# A nanobody interface on a STAS domain-containing protein

The target is a STAS domain-containing protein from Planctomycetales, and the sequence used here may represent only one domain of it. Its binding site is largely helical and mixes nonpolar side chains with charged ones. The binder is a 120-residue nanobody, numbered sequentially along its chain rather than by an antibody scheme. All structures and binding outcomes described here are computed, and none is measured.

Target sequence: MTPRCRQERNPMSSPKFFRVESSDDALIIAAVANIHGLVEDEVRDECDALIEQLEKNNSKHAIIDLEALDYFGSIMLELMVVVWKKVNKSGGTFAVCSVSKVGQEILKTAKFDTIWPILKSREEAIANVNS

Starting nanobody: QVQLVESGGGLVQPGGSLRLSCAASGFTYGVLLQSWVRQAPGEGFEWVSSIDRDGDTIDGDSAKGRFTTSRDDAKNTLYLQMSNLQPEDTGVYYCATLRSLSRWPIEVSWGQGTQVTVSS

Structure prediction before any mutation:
């Protein structure tokens, strides 16, 4: 019986809904599957793991890539706010990219379009946060 | 019924101070973020500051060093303490509340705004 489960808990590094990548001094979080409906608890668990990973990561900037989502709800917005708060405290830049037309209306209604750079592509977002 | 009412605006001389209030009624659950947003005459909206459900503040460039956002949960009231006001701070100040409920659409509420005028 061996209670060395800290290292074994890293099964969360094989995520279903998000992929995390690095580019220079930016952490890129990409949604890779629709994250609504019956899987809310799994998505929330994965979001909690991402937040913990972000706290250990020293990247100054963050980019949220929404290319895979036609629209998004409260869980995705909660994640975006948490990531934005973390990056803002460290003096970095937060950007969102590849947002669908419906997603852009959601962000505009909440006035996040006045706060966050919203760019057409991942490439533009990388350039924006590194400028 | 969710209602936000701003107050505390007025006419002030350059260098002066004002404290804005945003009283909320009809909701107590699911608030993700509360924000102050302003609109100068003839301009678009400018984000001033936000406070999250844990009480952590996030300030825009115009707020850093001069404005302090706070919240009194017992009174359901958001505050913006503004100091060293300058003519460019003139505008209508709105509070906005973002509610995120796990099984419901995202809800955004806006107040009517309160006028701040900085003029000598």

In the starting complex, the nanobody's Leu33, Trp47, Ile58 and Leu98 cover a hydrophobic patch formed by the target's Trp84, Phe112 and Ile115. Its Asp52 and Asp56 pair with the target's Lys85, while its Arg53 and Ser100 engage the target's Glu78. Each step makes replacements in the nanobody and is compared with the template, meaning the best design up to that point.

## The hydrophobic patch and its polar rim

The first step, Asp56→Tyr/Ser100→Gly/Ile106→Arg, lowers the predicted affinity. In the template, Asp56 forms salt bridges with the target's Lys85 and Lys89, Ser100 hydrogen-bonds to its Glu78, and Ile106 rests on its Gly73, Ser74 and Leu77. The variant cannot be placed reliably, so its contacts are unknown. Removing two polar anchors and bringing a charge to a partly nonpolar surface could each be costly.

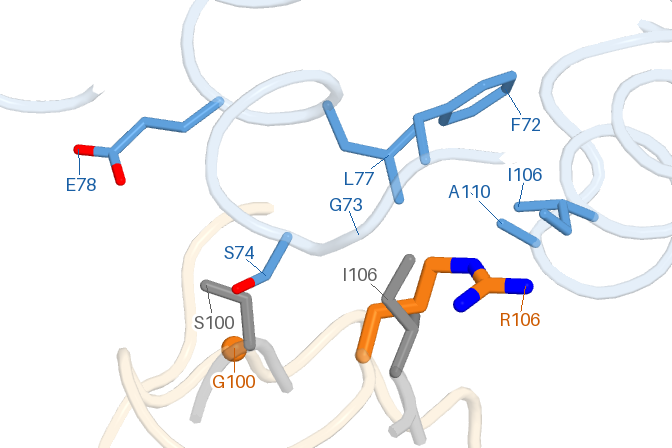
Ile106→Arg and Ser100→Gly near the target's Gly73, Ser74, Leu77 and Glu78, with old side chains in gray, new ones in orange and target residues in blue. The close-ups each come from a single predicted structure, whose polar contacts are dashed; only those that persist from model to model count as bonds in the text.

After Leu33→Trp/Asp52→Gln, the nanobody is predicted to bind more loosely, and no dependable pose emerges. Leu33 lies against the target's Trp84 and Phe112, where a bulky indole may not fit. Glutamine, being neutral, cannot reproduce the salt bridge from Asp52 to the target's Lys85.

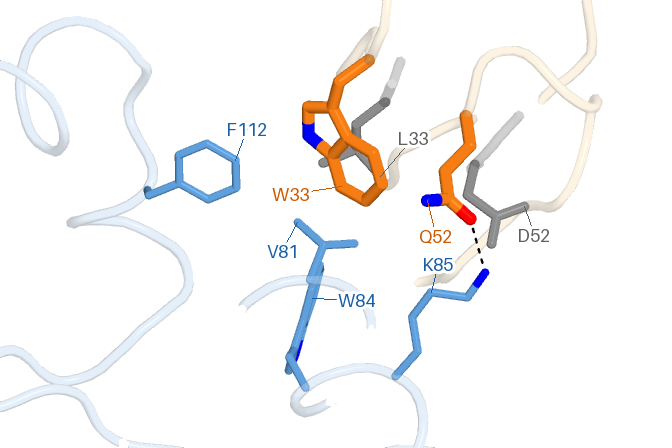
Leu33→Trp and Asp52→Gln beside the target's Val81, Trp84, Lys85 and Phe112.

One would expect the Ile58→Leu variant to bind about as tightly as the template. Both isomers of this CDR2 residue touch the target's Trp84, Lys85 and Asn88, which suggests that the surface is indifferent to where the side chain branches. The starting design remains the template.

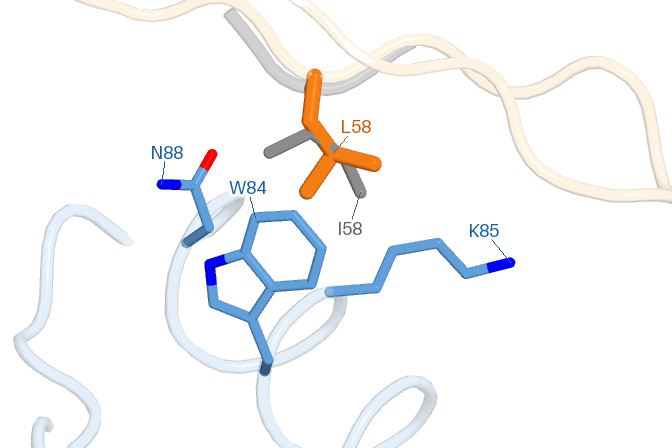
Ile58→Leu against the target's Trp84, Lys85 and Asn88.

Asp52→Gln/Leu98→Val pushes predicted binding downward and leaves the pose uncertain. The charge that pairs with the target's Lys85 is again removed, and valine may be too short to reach its Phe112 as Leu98 does. Two weaker variants now share Gln52, which casts suspicion on that replacement without isolating it.

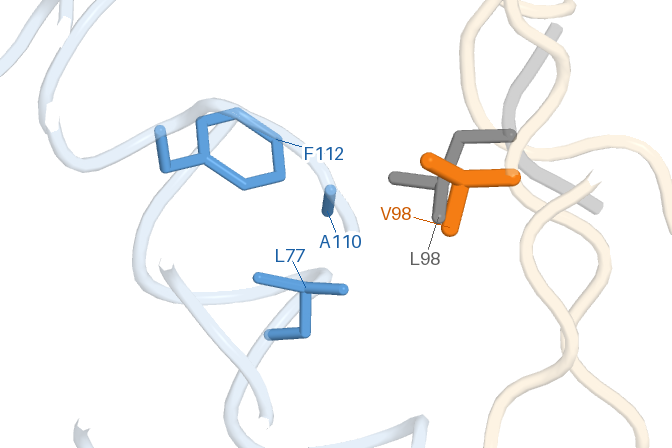
Leu98→Val near the target's Leu77, Ala110 and Phe112.

## Position 58 and the CDR3 loop

The effect of Ile58→Leu/Trp104→Tyr/Pro105→Glu is to raise the predicted affinity, and this variant becomes the template. Leu58 keeps the same partners as isoleucine. Whereas Trp104 has no persistent contact, Tyr104 lies against the target's His36 and Gly37, hydrogen-bonds to the Gly37 backbone, and bonds through its own backbone to the target's Tyr71. Neither residue at position 105 engages the target steadily.

Elsewhere, the nanobody's Trp47, Ser102 and Arg103 gain contacts with the target's Thr114, Ser74 and Glu40, respectively. Since Leu58 alone makes little difference, the gain probably arises in CDR3, from the tyrosine, from a loop freed of its proline, or from both.

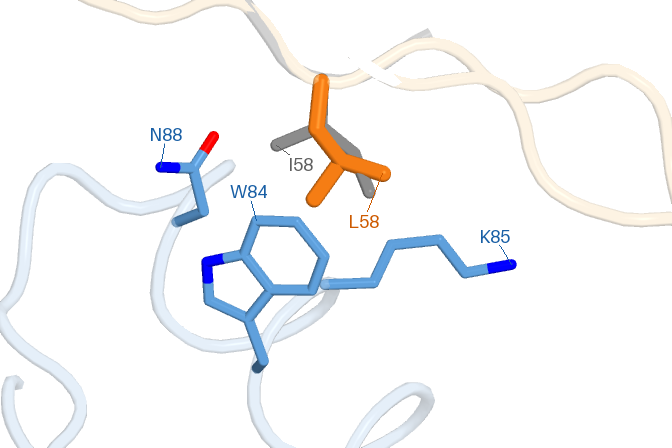
Ile58→Leu with the target's Trp84, Lys85 and Asn88.

With Leu32→Asn/Asp56→Gln/Leu58→Tyr, modelled binding becomes far weaker and no reliable pose is found. The replacements put a polar amide where Leu32 meets the target's Glu78, neutralize the aspartate paired with its Lys85, and introduce a large ring beside its Trp84. Lost packing, lost charge and crowding are all plausible causes.

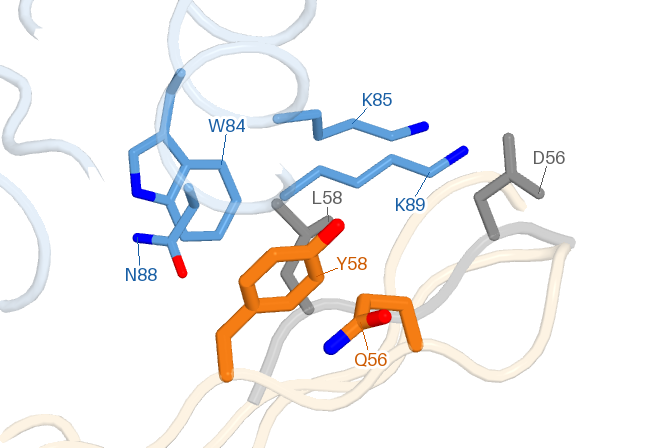
Leu58→Tyr and Asp56→Gln near the target's Trp84, Lys85, Asn88 and Lys89.

The Leu58→Ile/Ile106→Thr/Val108→Ile variant is expected to bind more weakly than the template. All three positions keep their target partners: Trp84, Lys85 and Asn88 for position 58, Ser74 and Leu77 for 106, and Thr109 and Ala110 for 108. The contacts therefore do not explain the loss, although the earlier equivalence of the isomers at 58 points toward the CDR3 replacements.

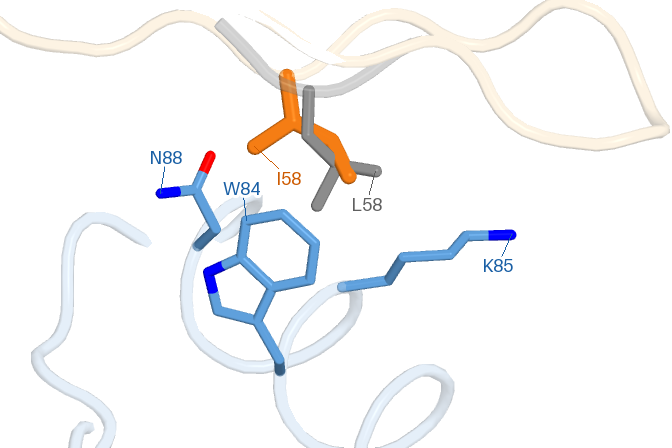
Leu58→Ile against the target's Trp84, Lys85 and Asn88.

## CDR3 and the surface around the target's Ser74

Ser100→Tyr/Ile106→Leu drives predicted binding sharply upward, and both replacements are carried forward. Ser100, which in the template hydrogen-bonds to the target's Ser74, gives way to a tyrosine that both packs against and hydrogen-bonds to the target's Glu78. Leu106 retains the contacts with the target's Ser74 and Leu77, extends to Glu78, and adds a backbone hydrogen bond to Ser74.

The nanobody also shifts. Its Leu32 reaches the target's Val81, its Asp52 packs against Lys85, and its Arg103 pairs with Asp41, while the salt bridges from its Arg53 to Glu78 and from its Asp56 to Lys85 disappear. Closer coverage of this helix appears to outweigh those losses, though neither replacement can be credited alone.

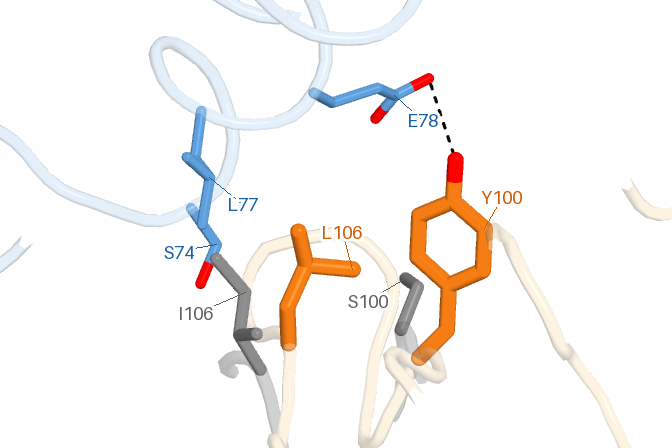
Ile106→Leu and Ser100→Tyr at the target's Ser74, Leu77 and Glu78, with the old binder laid onto the new pose.

Tyr100→Ser/Tyr104→Phe greatly lowers the predicted affinity. Ser100 leaves the target's Glu78 and returns to its Ser74. In the template, Tyr104 now lies across the target's Glu40, Asp41 and Arg44 and hydrogen-bonds to Asp41, whereas phenylalanine, lacking the hydroxyl, touches only Glu40. The pose moves, and the nanobody's Asp54 and Asp56 pair with the target's Lys85, evidently without making up the difference.

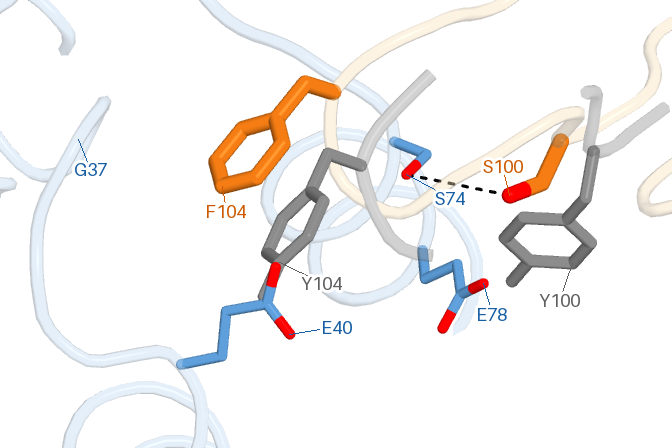
Tyr104→Phe and Tyr100→Ser near the target's Gly37, Glu40, Ser74 and Glu78, with the old binder laid onto the new pose.

After Tyr104→Trp alone, the nanobody is predicted to bind far more loosely. The indole abandons the target's Asp41 and Arg44 and settles against its Ile35, Glu40, Val43 and Ile75, with hydrogen bonds to Glu40 and, through the backbone, to Ser74. The nanobody's Arg103 gains contacts, but its Leu32, Asp52 and Tyr100 lose packing against the target's Val81, Lys85 and Glu78. The larger ring seems to find its place at the expense of the wider interface.

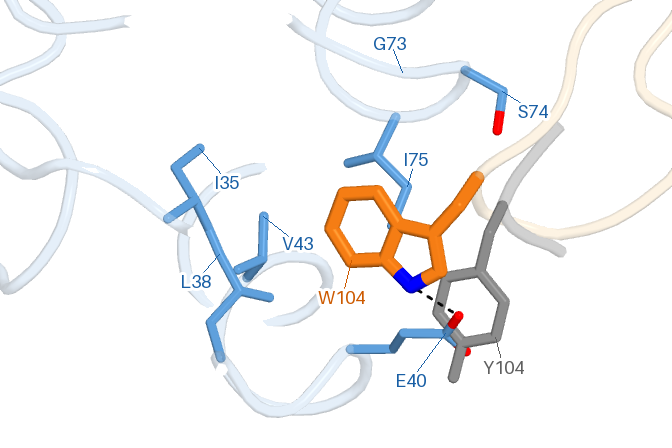
Tyr104→Trp among the target's Ile35, Glu40, Val43, Ser74 and Ile75, with the old binder laid onto the new pose.

One would expect the Tyr104→Arg variant to bind much more weakly than the template. Arginine forms a salt bridge with the target's Asp41 and a backbone hydrogen bond to its Ser74, but loses the tyrosine's packing on Glu40, Asp41 and Arg44. Charge pairing appears a poor substitute for that packing, perhaps because the target's own Arg44 is nearby.

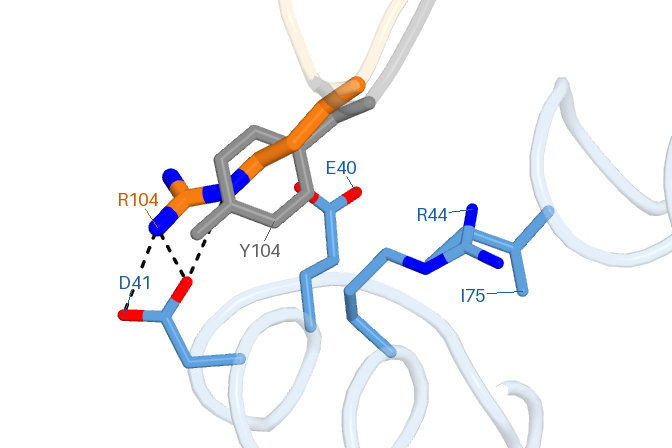
Tyr104→Arg near the target's Glu40, Asp41, Arg44 and Ile75.

Leu98→His/Tyr104→Leu leaves predicted binding about where it stands, and the template is retained. His98 preserves the contact with the target's Phe112 and adds both packing and a hydrogen bond at its Ala110, the latter to the backbone. Leu104 packs only against the target's Glu40, with a backbone hydrogen bond to Ser74.

In the shifted pose, the nanobody's Asp54 and Asp56 pair with the target's Lys85, while its Phe45, Trp47 and Arg103 lose packing against Lys111, Thr114 and Arg44. Histidine may offset a loss at 104, or leucine may simply be tolerated there.

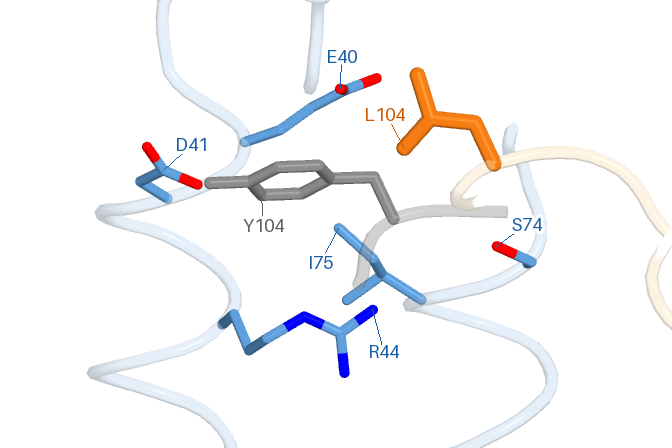
Tyr104→Leu near the target's Glu40, Asp41, Arg44, Ser74 and Ile75.

## The charged flanks of the site

Arg53→Glu raises the predicted affinity and gives a new template. Arg53 has no lasting contact in the current pose, whereas glutamate forms a salt bridge with the target's Lys85. The nanobody's Leu32 loses touch with the target's Glu78, and its Arg103 no longer pairs with Asp41. This single replacement is responsible for the gain, most likely because an acid complements the target's lysines better than another positive charge does.

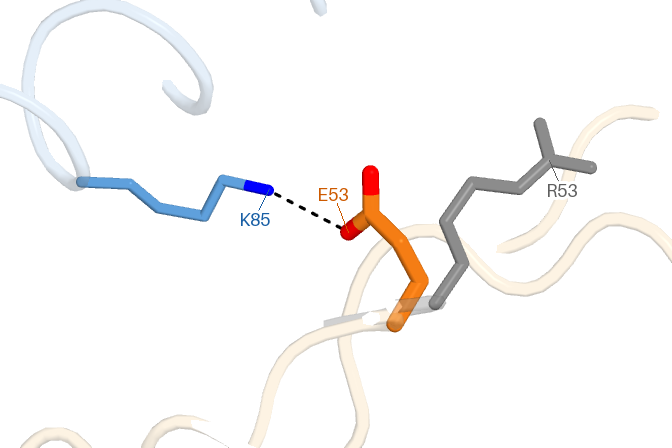
Arg53→Glu beside the target's Lys85.

With Leu58→Ser/Arg103→Lys/Tyr104→Gly, modelled binding is far weaker. Ser58 still touches the target's Trp84 and hydrogen-bonds to its Asn88, but no longer covers Lys85. In the template, Arg103 bridges the target's Asp45 and Asp48 and, despite the like charge, packs against Arg44 with a backbone hydrogen bond. Lys103 holds none of these contacts, and Gly104 only grazes the target. The tip of CDR3 thus appears to lose its hold, though the cost cannot be divided among the replacements.

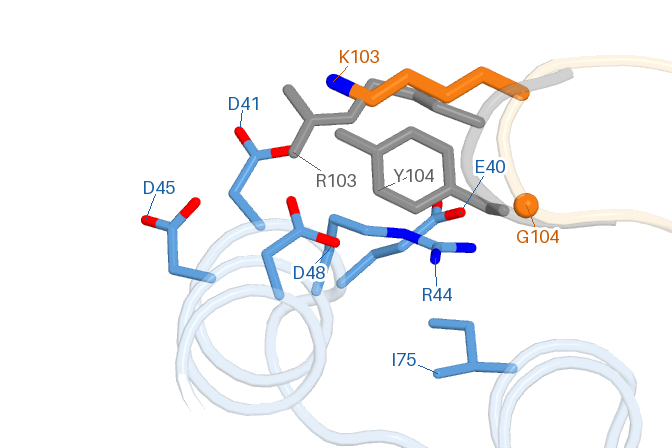
Tyr104→Gly and Arg103→Lys near the target's Glu40, Asp41, Arg44, Asp45 and Asp48.

The Leu58→Glu/Tyr100→Phe/Arg103→Lys variant is also expected to bind much more weakly, and it cannot be positioned with confidence. It places a charge beside the target's Trp84, removes the hydroxyl that can bond to its Glu78, and gives up the guanidinium that spans its Asp45 and Asp48. Any of these could contribute.

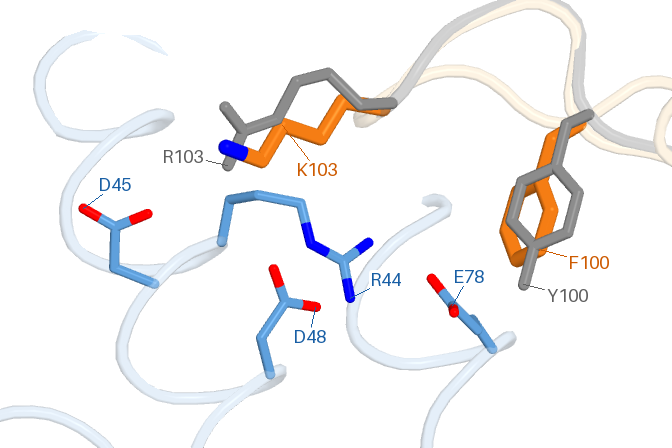
Arg103→Lys and Tyr100→Phe near the target's Arg44, Asp45, Asp48 and Glu78, with the variant laid onto the earlier design's pose.

Leu32→Val/Asp54→Asn/Leu106→Ile pushes predicted binding steeply downward. The shorter Val32 no longer reaches the target's Val81, and Asn54 loses the aspartate's marginal contact with its Lys89. Ile106 keeps the packing on the target's Ser74 and Leu77 but loses both the Glu78 contact and the backbone hydrogen bond. As the pose shifts, the nanobody's Tyr100 loses its hydrogen bond to the target's Glu78 and its Asp52 parts from Lys89. Even conservative replacements can apparently disturb distant contacts.

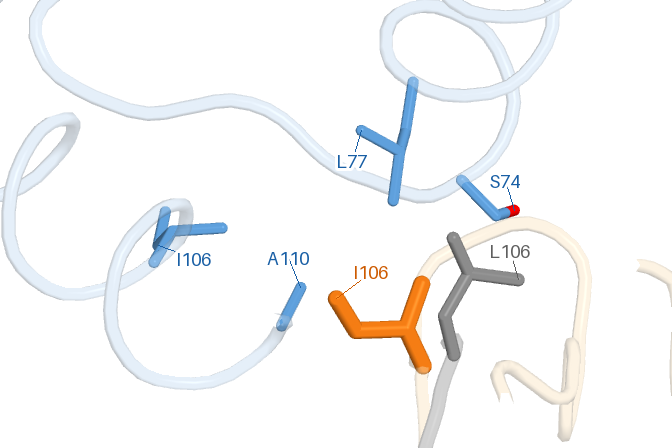
Leu106→Ile near the target's Ser74, Leu77, Ile106 and Ala110, with the old binder laid onto the new pose.

## The interface as a whole

The best design overall carries Arg53→Glu/Ile58→Leu/Ser100→Tyr/Trp104→Tyr/Pro105→Glu/Ile106→Leu. Its interface is modelled with confidence, and it is predicted to bind far more tightly than the starting nanobody.

Final nanobody: QVQLVESGGGLVQPGGSLRLSCAASGFTYGVLLQSWVRQAPGEGFEWVSSIDEDGDTLDGDSAKGRFTTSRDDAKNTLYLQMSNLQPEDTGVYYCATLRYLSRYELEVSWGQGTQVTVSS

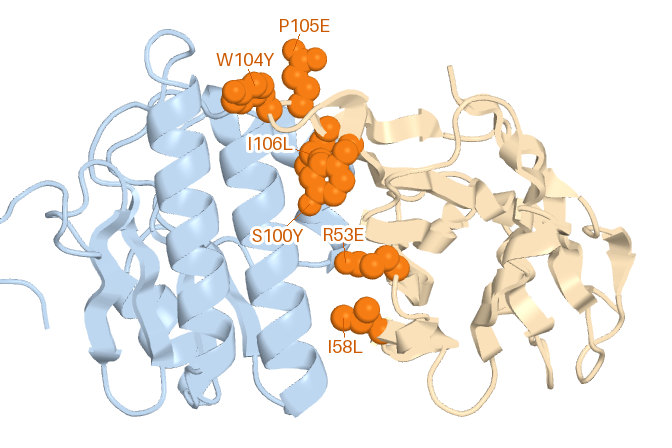
The whole final complex, with the target in pale blue, the binder in pale orange, and side chains that differ from the start as orange spheres.

The predictions favor a nonpolar center with complementary charges on either side. The nanobody's Leu33, Trp47, Leu58 and Leu98 cover the patch around the target's Trp84 and Phe112, its Leu32 meets Val81, and its framework residues Phe45 and Trp110 flank Lys111. Opposite the target's Lys85 and Lys89, acids are favored at positions 52, 53 and 56, with the clearest evidence for Glu53.

In CDR3, the predictions favor Tyr100 and Leu106 together against the target's Ser74, Leu77 and Glu78, Arg103 toward its Asp45 and Asp48, and Tyr104 across its Glu40, Asp41 and Arg44. Leucine at 104 is a comparable alternative when accompanied by His98.

They most clearly disfavor tryptophan or arginine at 104, and prefer glutamate to arginine at 53. On the weaker evidence of combined replacements, they also argue against neutralizing the CDR2 acids, substituting lysine for Arg103, shortening Leu32, or placing polar or bulky side chains at 58.